A minibinder against a Mitsuokella STAS domain-containing protein

The target was a STAS domain-containing protein from Mitsuokella, or possibly one domain of it: MKYVFISDDTATVAVDGRYDLVRNVEVTKEIQDALGQGCRRIHIDLSKTTYIDSSVEWSWIRMYRRVGDTNFRLSGASGMVLDALRTAKFDKWIR

The starting binder had this sequence: SEEVEFELDEDMSQEELEEIAKKVLRAFKERVKEAKENGEKDLREIFDEFNEILRRMIIIVLKNGYDNDFLDYLFKKIFKLVQ

In silico complex, binder last:
């Protein structure tokens, strides 16, 4: 996997640079594969991410609904990415 | 640099929002057709023109607790068009 790293039952996602529609397809497939392997938690590490778009935000809504609110979290957002999270009301998952 | 513009109201009904989604998809298809005719090589940049309208549609769905299958359909169609 290029973007997803499995540790315990957590799939941790790290995208360097733009996390946009094109990367979202590949990342989402890797997350689905990790969940198929028994991962029960999703962690999106945005510490190296410089941009997100609405397709990614939509995918995250679907992910948290699948794994449950307590099993989905975001971390490391800054700059324009943090602003986008606040606009979309996703900052509640920053933990 | 050109953003697609549609009238969105945070209190818009689900039916009205679904009609906007149909118009967005139609506009996206037309923009892709134009891009191909003009020899544009990176079709994913077209998505950037629609990003804000799509984000606002997500917010309306979440605020009102609307059924959101039409957004899944919309995003799937958009992705197929830029592959």
């Amino acid at each position: 996997m290029k973007y997803v790293f499995i540790s315990d039952d957590t799939a941790t996602v790290a995208v360097d640079g733009r996390y946009d529609l094109v990367r979202n397809v590949e990342v989402t497939k890797e997350i689905q594969d990790a969940l198929g392997q028994g991962c029960r938690r999703i962690h999106i590490d945005l510490s190296k991410t410089t941009y997100i778009d609405s397709s990614v935000e939509w995918s995250w809504i679907r992910m948290y609904r699948r794994v449950g609110d307590t099993n989905f979290r975001l971390s490391g957002a800054s700059g324009m990415v943090l602003d986008a999270l606040r606009t979309a009301k996703f900052d509640k998952w920053i933990r | 640099s050109e953003e697609v513009e549609f009238e969105l109201d945070e209190d818009m009904s689900q039916e009205e929002l679904e009609e906007i989604a149909k118009k967005v998809l139609r506009a996206f298809k037309e923009r892709v057709k134009e891009a191909k005719e003009n020899g544009e090589k990176d079709l994913r940049e077209i998505f950037d023109e629609f990003n804000e309208i799509l984000r606002r549609m997500i917010i309306i769905v979440l605020k009102n607790g609307y059924d959101n299958d039409f957004l899944d359909y919309l995003f799937k169609k958009i992705f197929k068009l830029v592959q």

All structures and effects on binding were computed with a model rather than measured.

The first mutant paired the binder replacements R55->D and L62->R, and the prediction was a severe impairment of binding. R55 had formed a salt bridge with target E57, whereas aspartate put a like charge beside it. L62 had rested against target I61, but arginine reached instead to target K89, F90 and W93 and hydrogen-bonded to the target backbone at A88 and K89. The binder shifted, losing contacts with target R18 and D53. Charge repulsion was a plausible cause, though either replacement could have contributed.

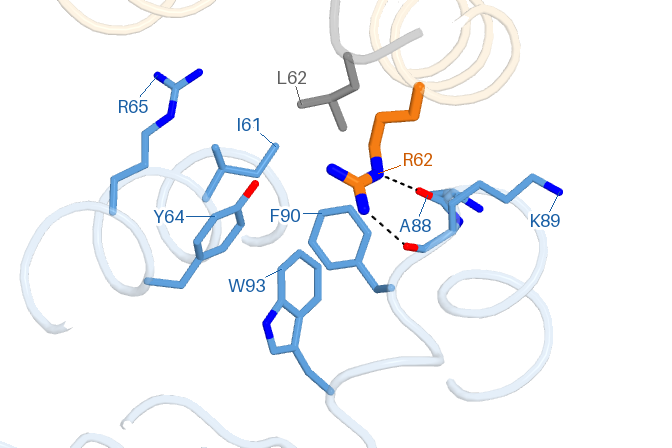
L62->R near target I61, K89, F90 and W93, with the old side chain gray, the new one orange and target residues blue. Throughout, dashed lines are the polar contacts of just the one model drawn; a bond that most other predictions lack is treated as absent in the text.

F47->V with R55->Y greatly weakened predicted binding relative to the starting design. Binder F47 had lain against target L21, D53 and S55. Valine offers much less surface, and tyrosine cannot form a salt bridge with target E57. The model could not place this mutant reliably, so these explanations remained inferences.

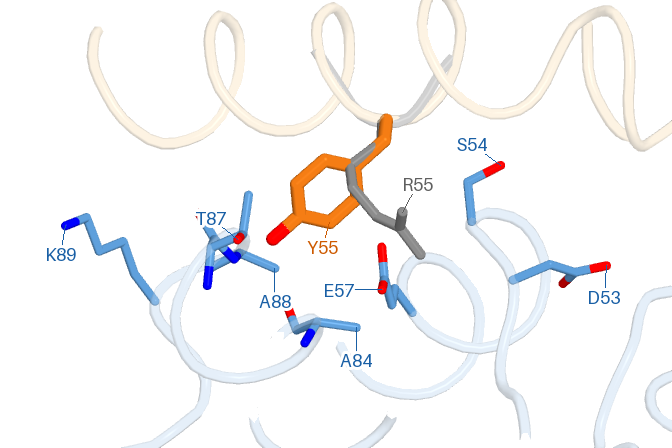
R55->Y, laid onto the earlier design's pose, near target S54, E57 and T87.

Engineered into the starting design, F47->Y and F79->Y were predicted to preserve binding. Y47 stayed against target L21 and D53 and added hydrogen bonds to target S54 and the S55 backbone, while Y79 still met target L21 and V25. Both sites appeared to tolerate tyrosine, but the extra hydrogen bonds brought no net gain, and the pair was set aside.

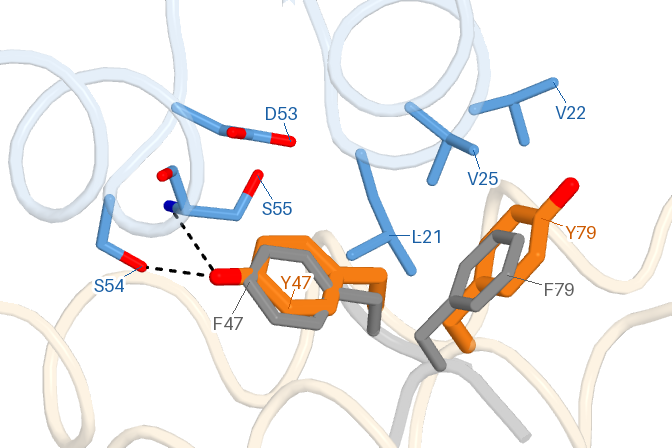
F47->Y and F79->Y with target L21, V25, D53, S54 and S55.

Against the starting design, the mutant with R55->Y and F75->L lost heavily on predicted affinity. It gave up both the positive charge facing target E57 and the ring that had covered target S54, S55 and W58. No dependable pose emerged to show which loss mattered more.

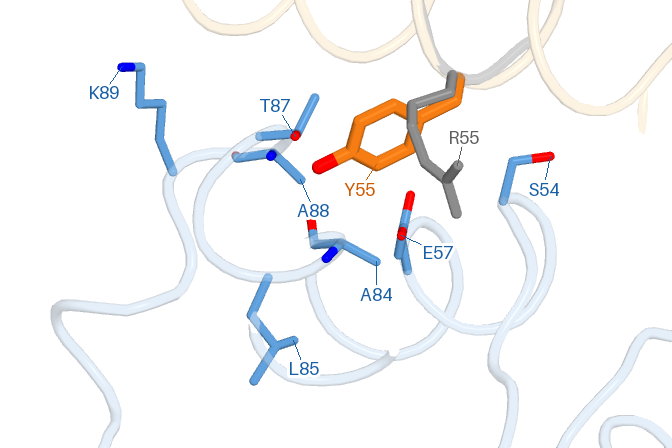
R55->Y, superimposed on the earlier design's pose, near target E57, A84 and A88.

The predicted affinity of the mutant with I53->P and F79->Y came out ahead of the starting design's. Y79 touched target V22 as well as L21 and V25, while binder position 53 made no steady contact before or after. Elsewhere, binder D48 and N51 engaged target Y51, and R55 hydrogen-bonded to the backbone of target I52. Binder I59 left target T87 and A88, and D72 stopped packing against target W58. Proline can bend a helix and may have repositioned its neighbours, but it was not tested alone. This became the best design so far.

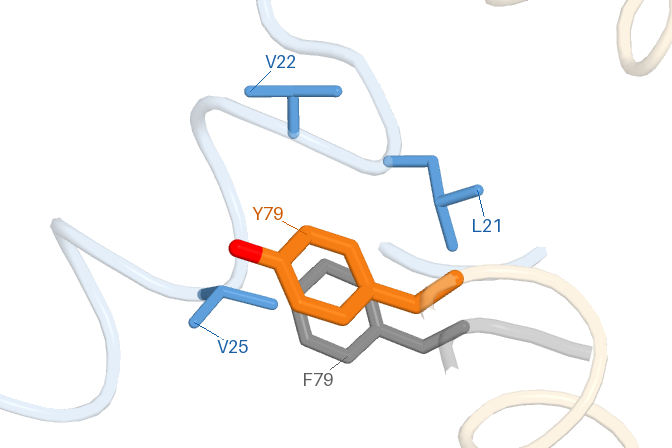
F79->Y beside target L21, V22 and V25.

Adding V61->I and L62->E gave a predicted improvement in binding. Binder I61 lay against target W58, as valine had. E62 kept leucine's contact with target I61 and added packing and a hydrogen bond with target Y64, plus a salt bridge with target R65. Glutamate plausibly suited this spot because its carbon stem can pack while its charged tip meets polar partners, although the credit belonged to the pair. Binder Y66 and I78 also gained contacts, while F47 and N68 lost some. Both replacements were kept.

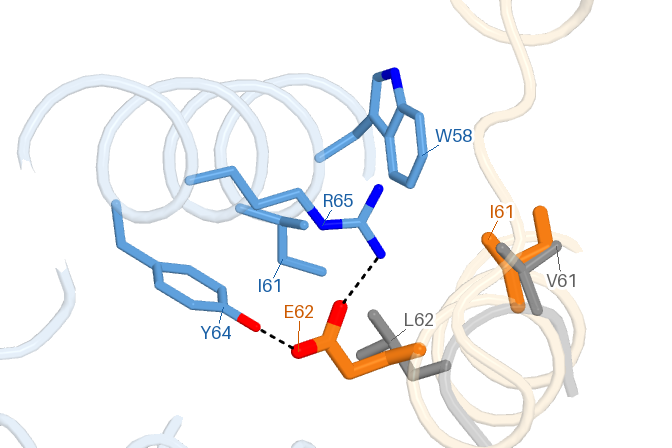
L62->E and V61->I with target W58, I61, Y64 and R65.

N68->A with Y73->N strengthened predicted binding over the best design so far. In the binder's loop, N68 had only grazed target W58, whereas alanine settled against it. Position 73 had no lasting contact in either form, and binder F75 lost its contact with target S54. A small nonpolar group may have fitted the tryptophan better, though an indirect effect of N73 could not be excluded. Both were carried forward.

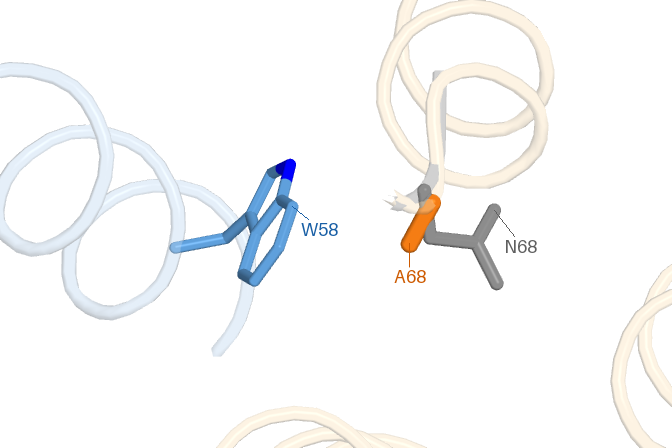
N68->A beside target W58.

Introduced into the best design so far, I20->V and R26->E left modelled binding about the same. Both sat in the binder's first helix, with no steady target contact before or after, and neither was kept.

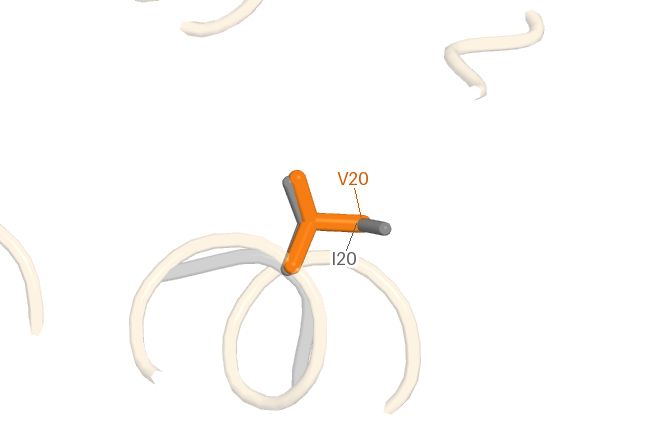
I20->V, with no target residue close enough to draw.

Against the best design so far, the mutant with R26->E and V82->I tied on predicted affinity. Position 26 again stayed out of the interface. Near the end of the binder's third helix, V82 had brushed target L21 and V22, and the larger isoleucine made firmer contact with V22. That was apparently too little to matter, and the pair was dropped.

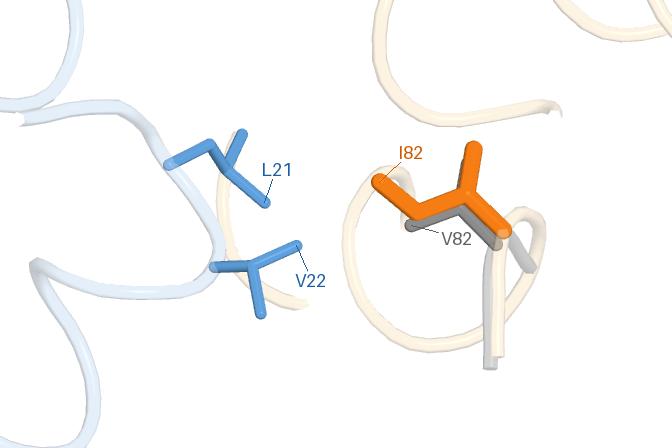
V82->I beside target L21 and V22.

With F47->R and A68->G, predicted affinity fell behind that of the best design so far. F47 had covered target L21 and D53. Arginine kept the L21 contact and formed a salt bridge with target D20, but brought positive charge near target R18. So did binder R44, which left target V22. Glycine, lacking alanine's methyl group, hardly reached target W58. Repulsion and poorer packing may both have outweighed the new salt bridge.

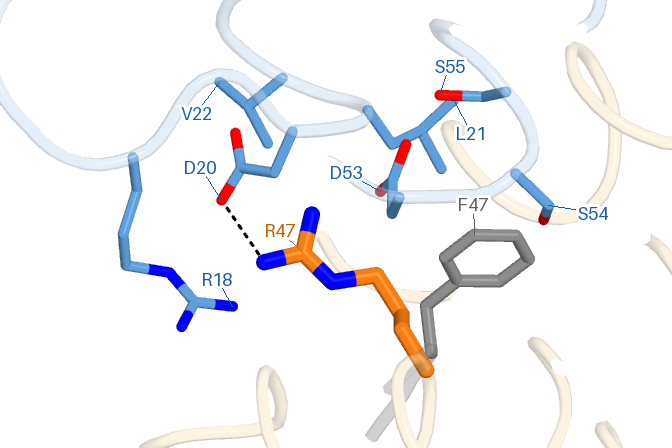
F47->R among target R18, D20, L21 and D53.

For F6->M with R26->E, the predicted effect on binding was a wash. Neither the binder's loop position 6 nor its helical position 26 engaged the target steadily in either form, and the best design so far stood.

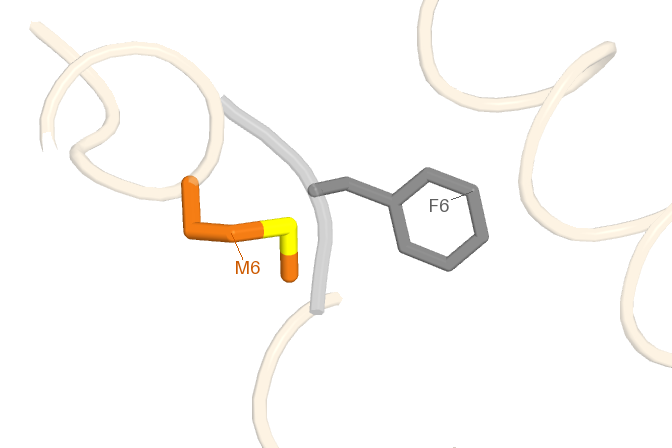
F6->M, with no target residue near enough to show.

E3->P with D11->N left predicted binding essentially unchanged. These binder loop positions had no regular partners on the target before or after, and the replacements were not retained.

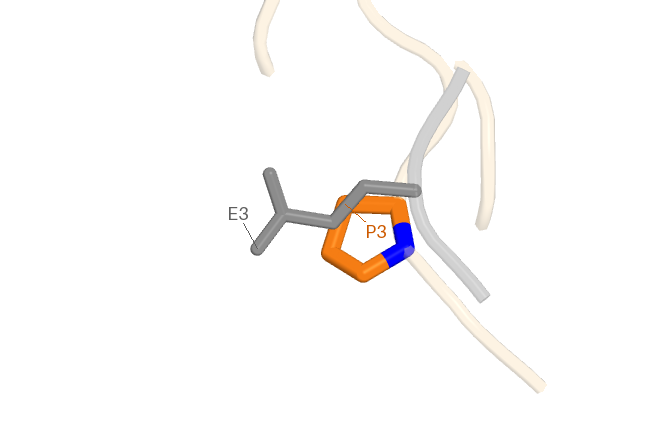
E3->P, with no target residue within drawing range.

Built into the best design so far, I46->V and E52->G were predicted to maintain binding. Both lay in the binder's second helix, which supplied much of the interface, yet neither position held a steady target contact in either form. Binder F75 regained its contact with target S54 without evident benefit, and the pair was left out.

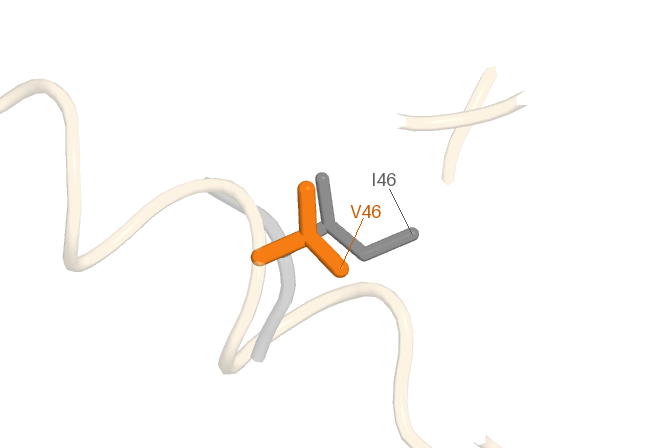
I46->V, with no target residue close enough to appear.

Against the best design so far, the mutant with E62->K and A68->L lost on predicted affinity. Lysine still touched target I61 and found the backbone of target A88, but gave up the hydrogen bond to target Y64 and the salt bridge with target R65. Leucine remained against target W58, while neighbouring binder D69 lost its salt bridge with target R62. This fitted a preference for negative charge at binder position 62, though leucine's bulk may also have disturbed the loop.

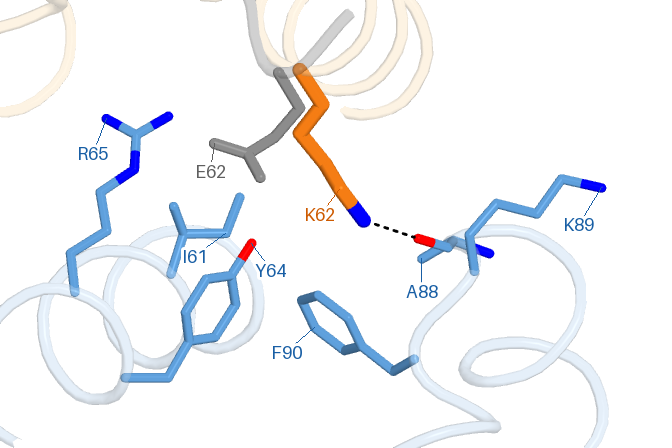
E62->K near target I61, Y64, R65 and A88.

The computed affinity of the mutant with L54->E and L71->T came out far behind that of the best design so far. Binder L54 had only skimmed target S54, while L71 had pressed against target W58. The mutant had no trustworthy pose from which to read new contacts. Replacing two leucines with polar residues may have damaged the surface meeting target W58, the binder's own core, or both.

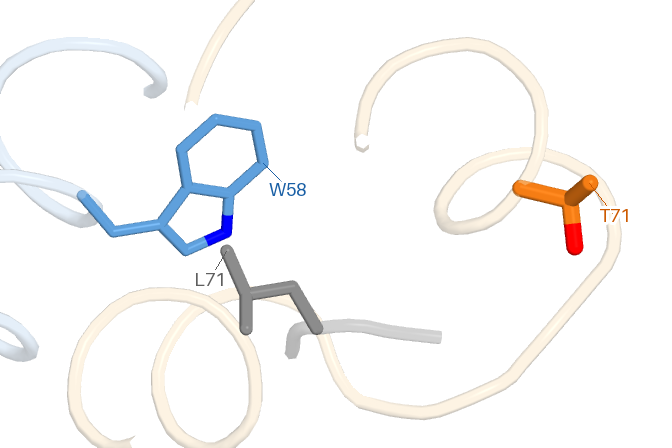
L71->T, overlaid on the earlier design's pose, beside target W58.

D48->L with V82->D brought a predicted impairment of binding relative to the best design so far. Leucine still lay against target Y51 but could not reproduce aspartate's hydrogen bond to it or the salt bridge with target R18. D82, like valine before it, made only glancing contact. Binder N51 also lost its hydrogen bond to target Y51, and I78 left target L21. The lost polar network was a likely cause, though a new charge beside a nonpolar patch may have added to the cost.

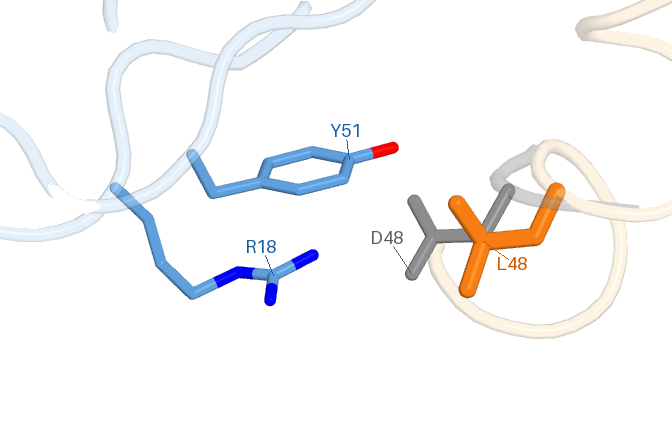
D48->L with target R18 and Y51.

The best design overall carried I53->P, V61->I, L62->E, N68->A, Y73->N and F79->Y, and was predicted to bind far better than the start, with a confidently modelled interface. Its sequence was: SEEVEFELDEDMSQEELEEIAKKVLRAFKERVKEAKENGEKDLREIFDEFNEPLRRMIIIIEKNGYDADFLDNLFKKIYKLVQ

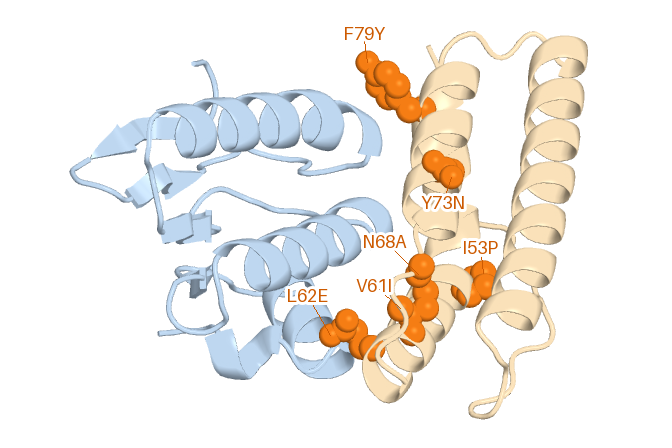
The whole final complex, with the target pale blue, the binder pale orange and side chains that differ from the start as orange spheres.

Taken together, the predictions favored a binder that covered two nonpolar areas. Target W58 was surrounded by binder I58, I61, L71, F75 and the small A68, with a hydrogen bond from D72. The patch of target L21, V22 and V25 was met by aromatic rings at binder positions 47, 75 and 79, helped by I78 and R44. Phenylalanine or tyrosine appeared acceptable at 47 and 79.

Around those areas, the predictions favored matched polar partners: binder D48 for target R18 and Y51, binder N51 for target Y51 and S54, binder R55 for target E57, binder E62 for target Y64 and R65, and binder D67, D69 and D72 for target R62.

Because replacements came in pairs, the warnings about single positions were inferences. The predictions argued against removing the binder's arginine at 55, its acid at 48 or its rings at 47 and 75, and against positive charge at 62, polar residues at 54 and 71, and glycine or a bulky residue at 68. Replacements away from the interface mostly made little predicted difference.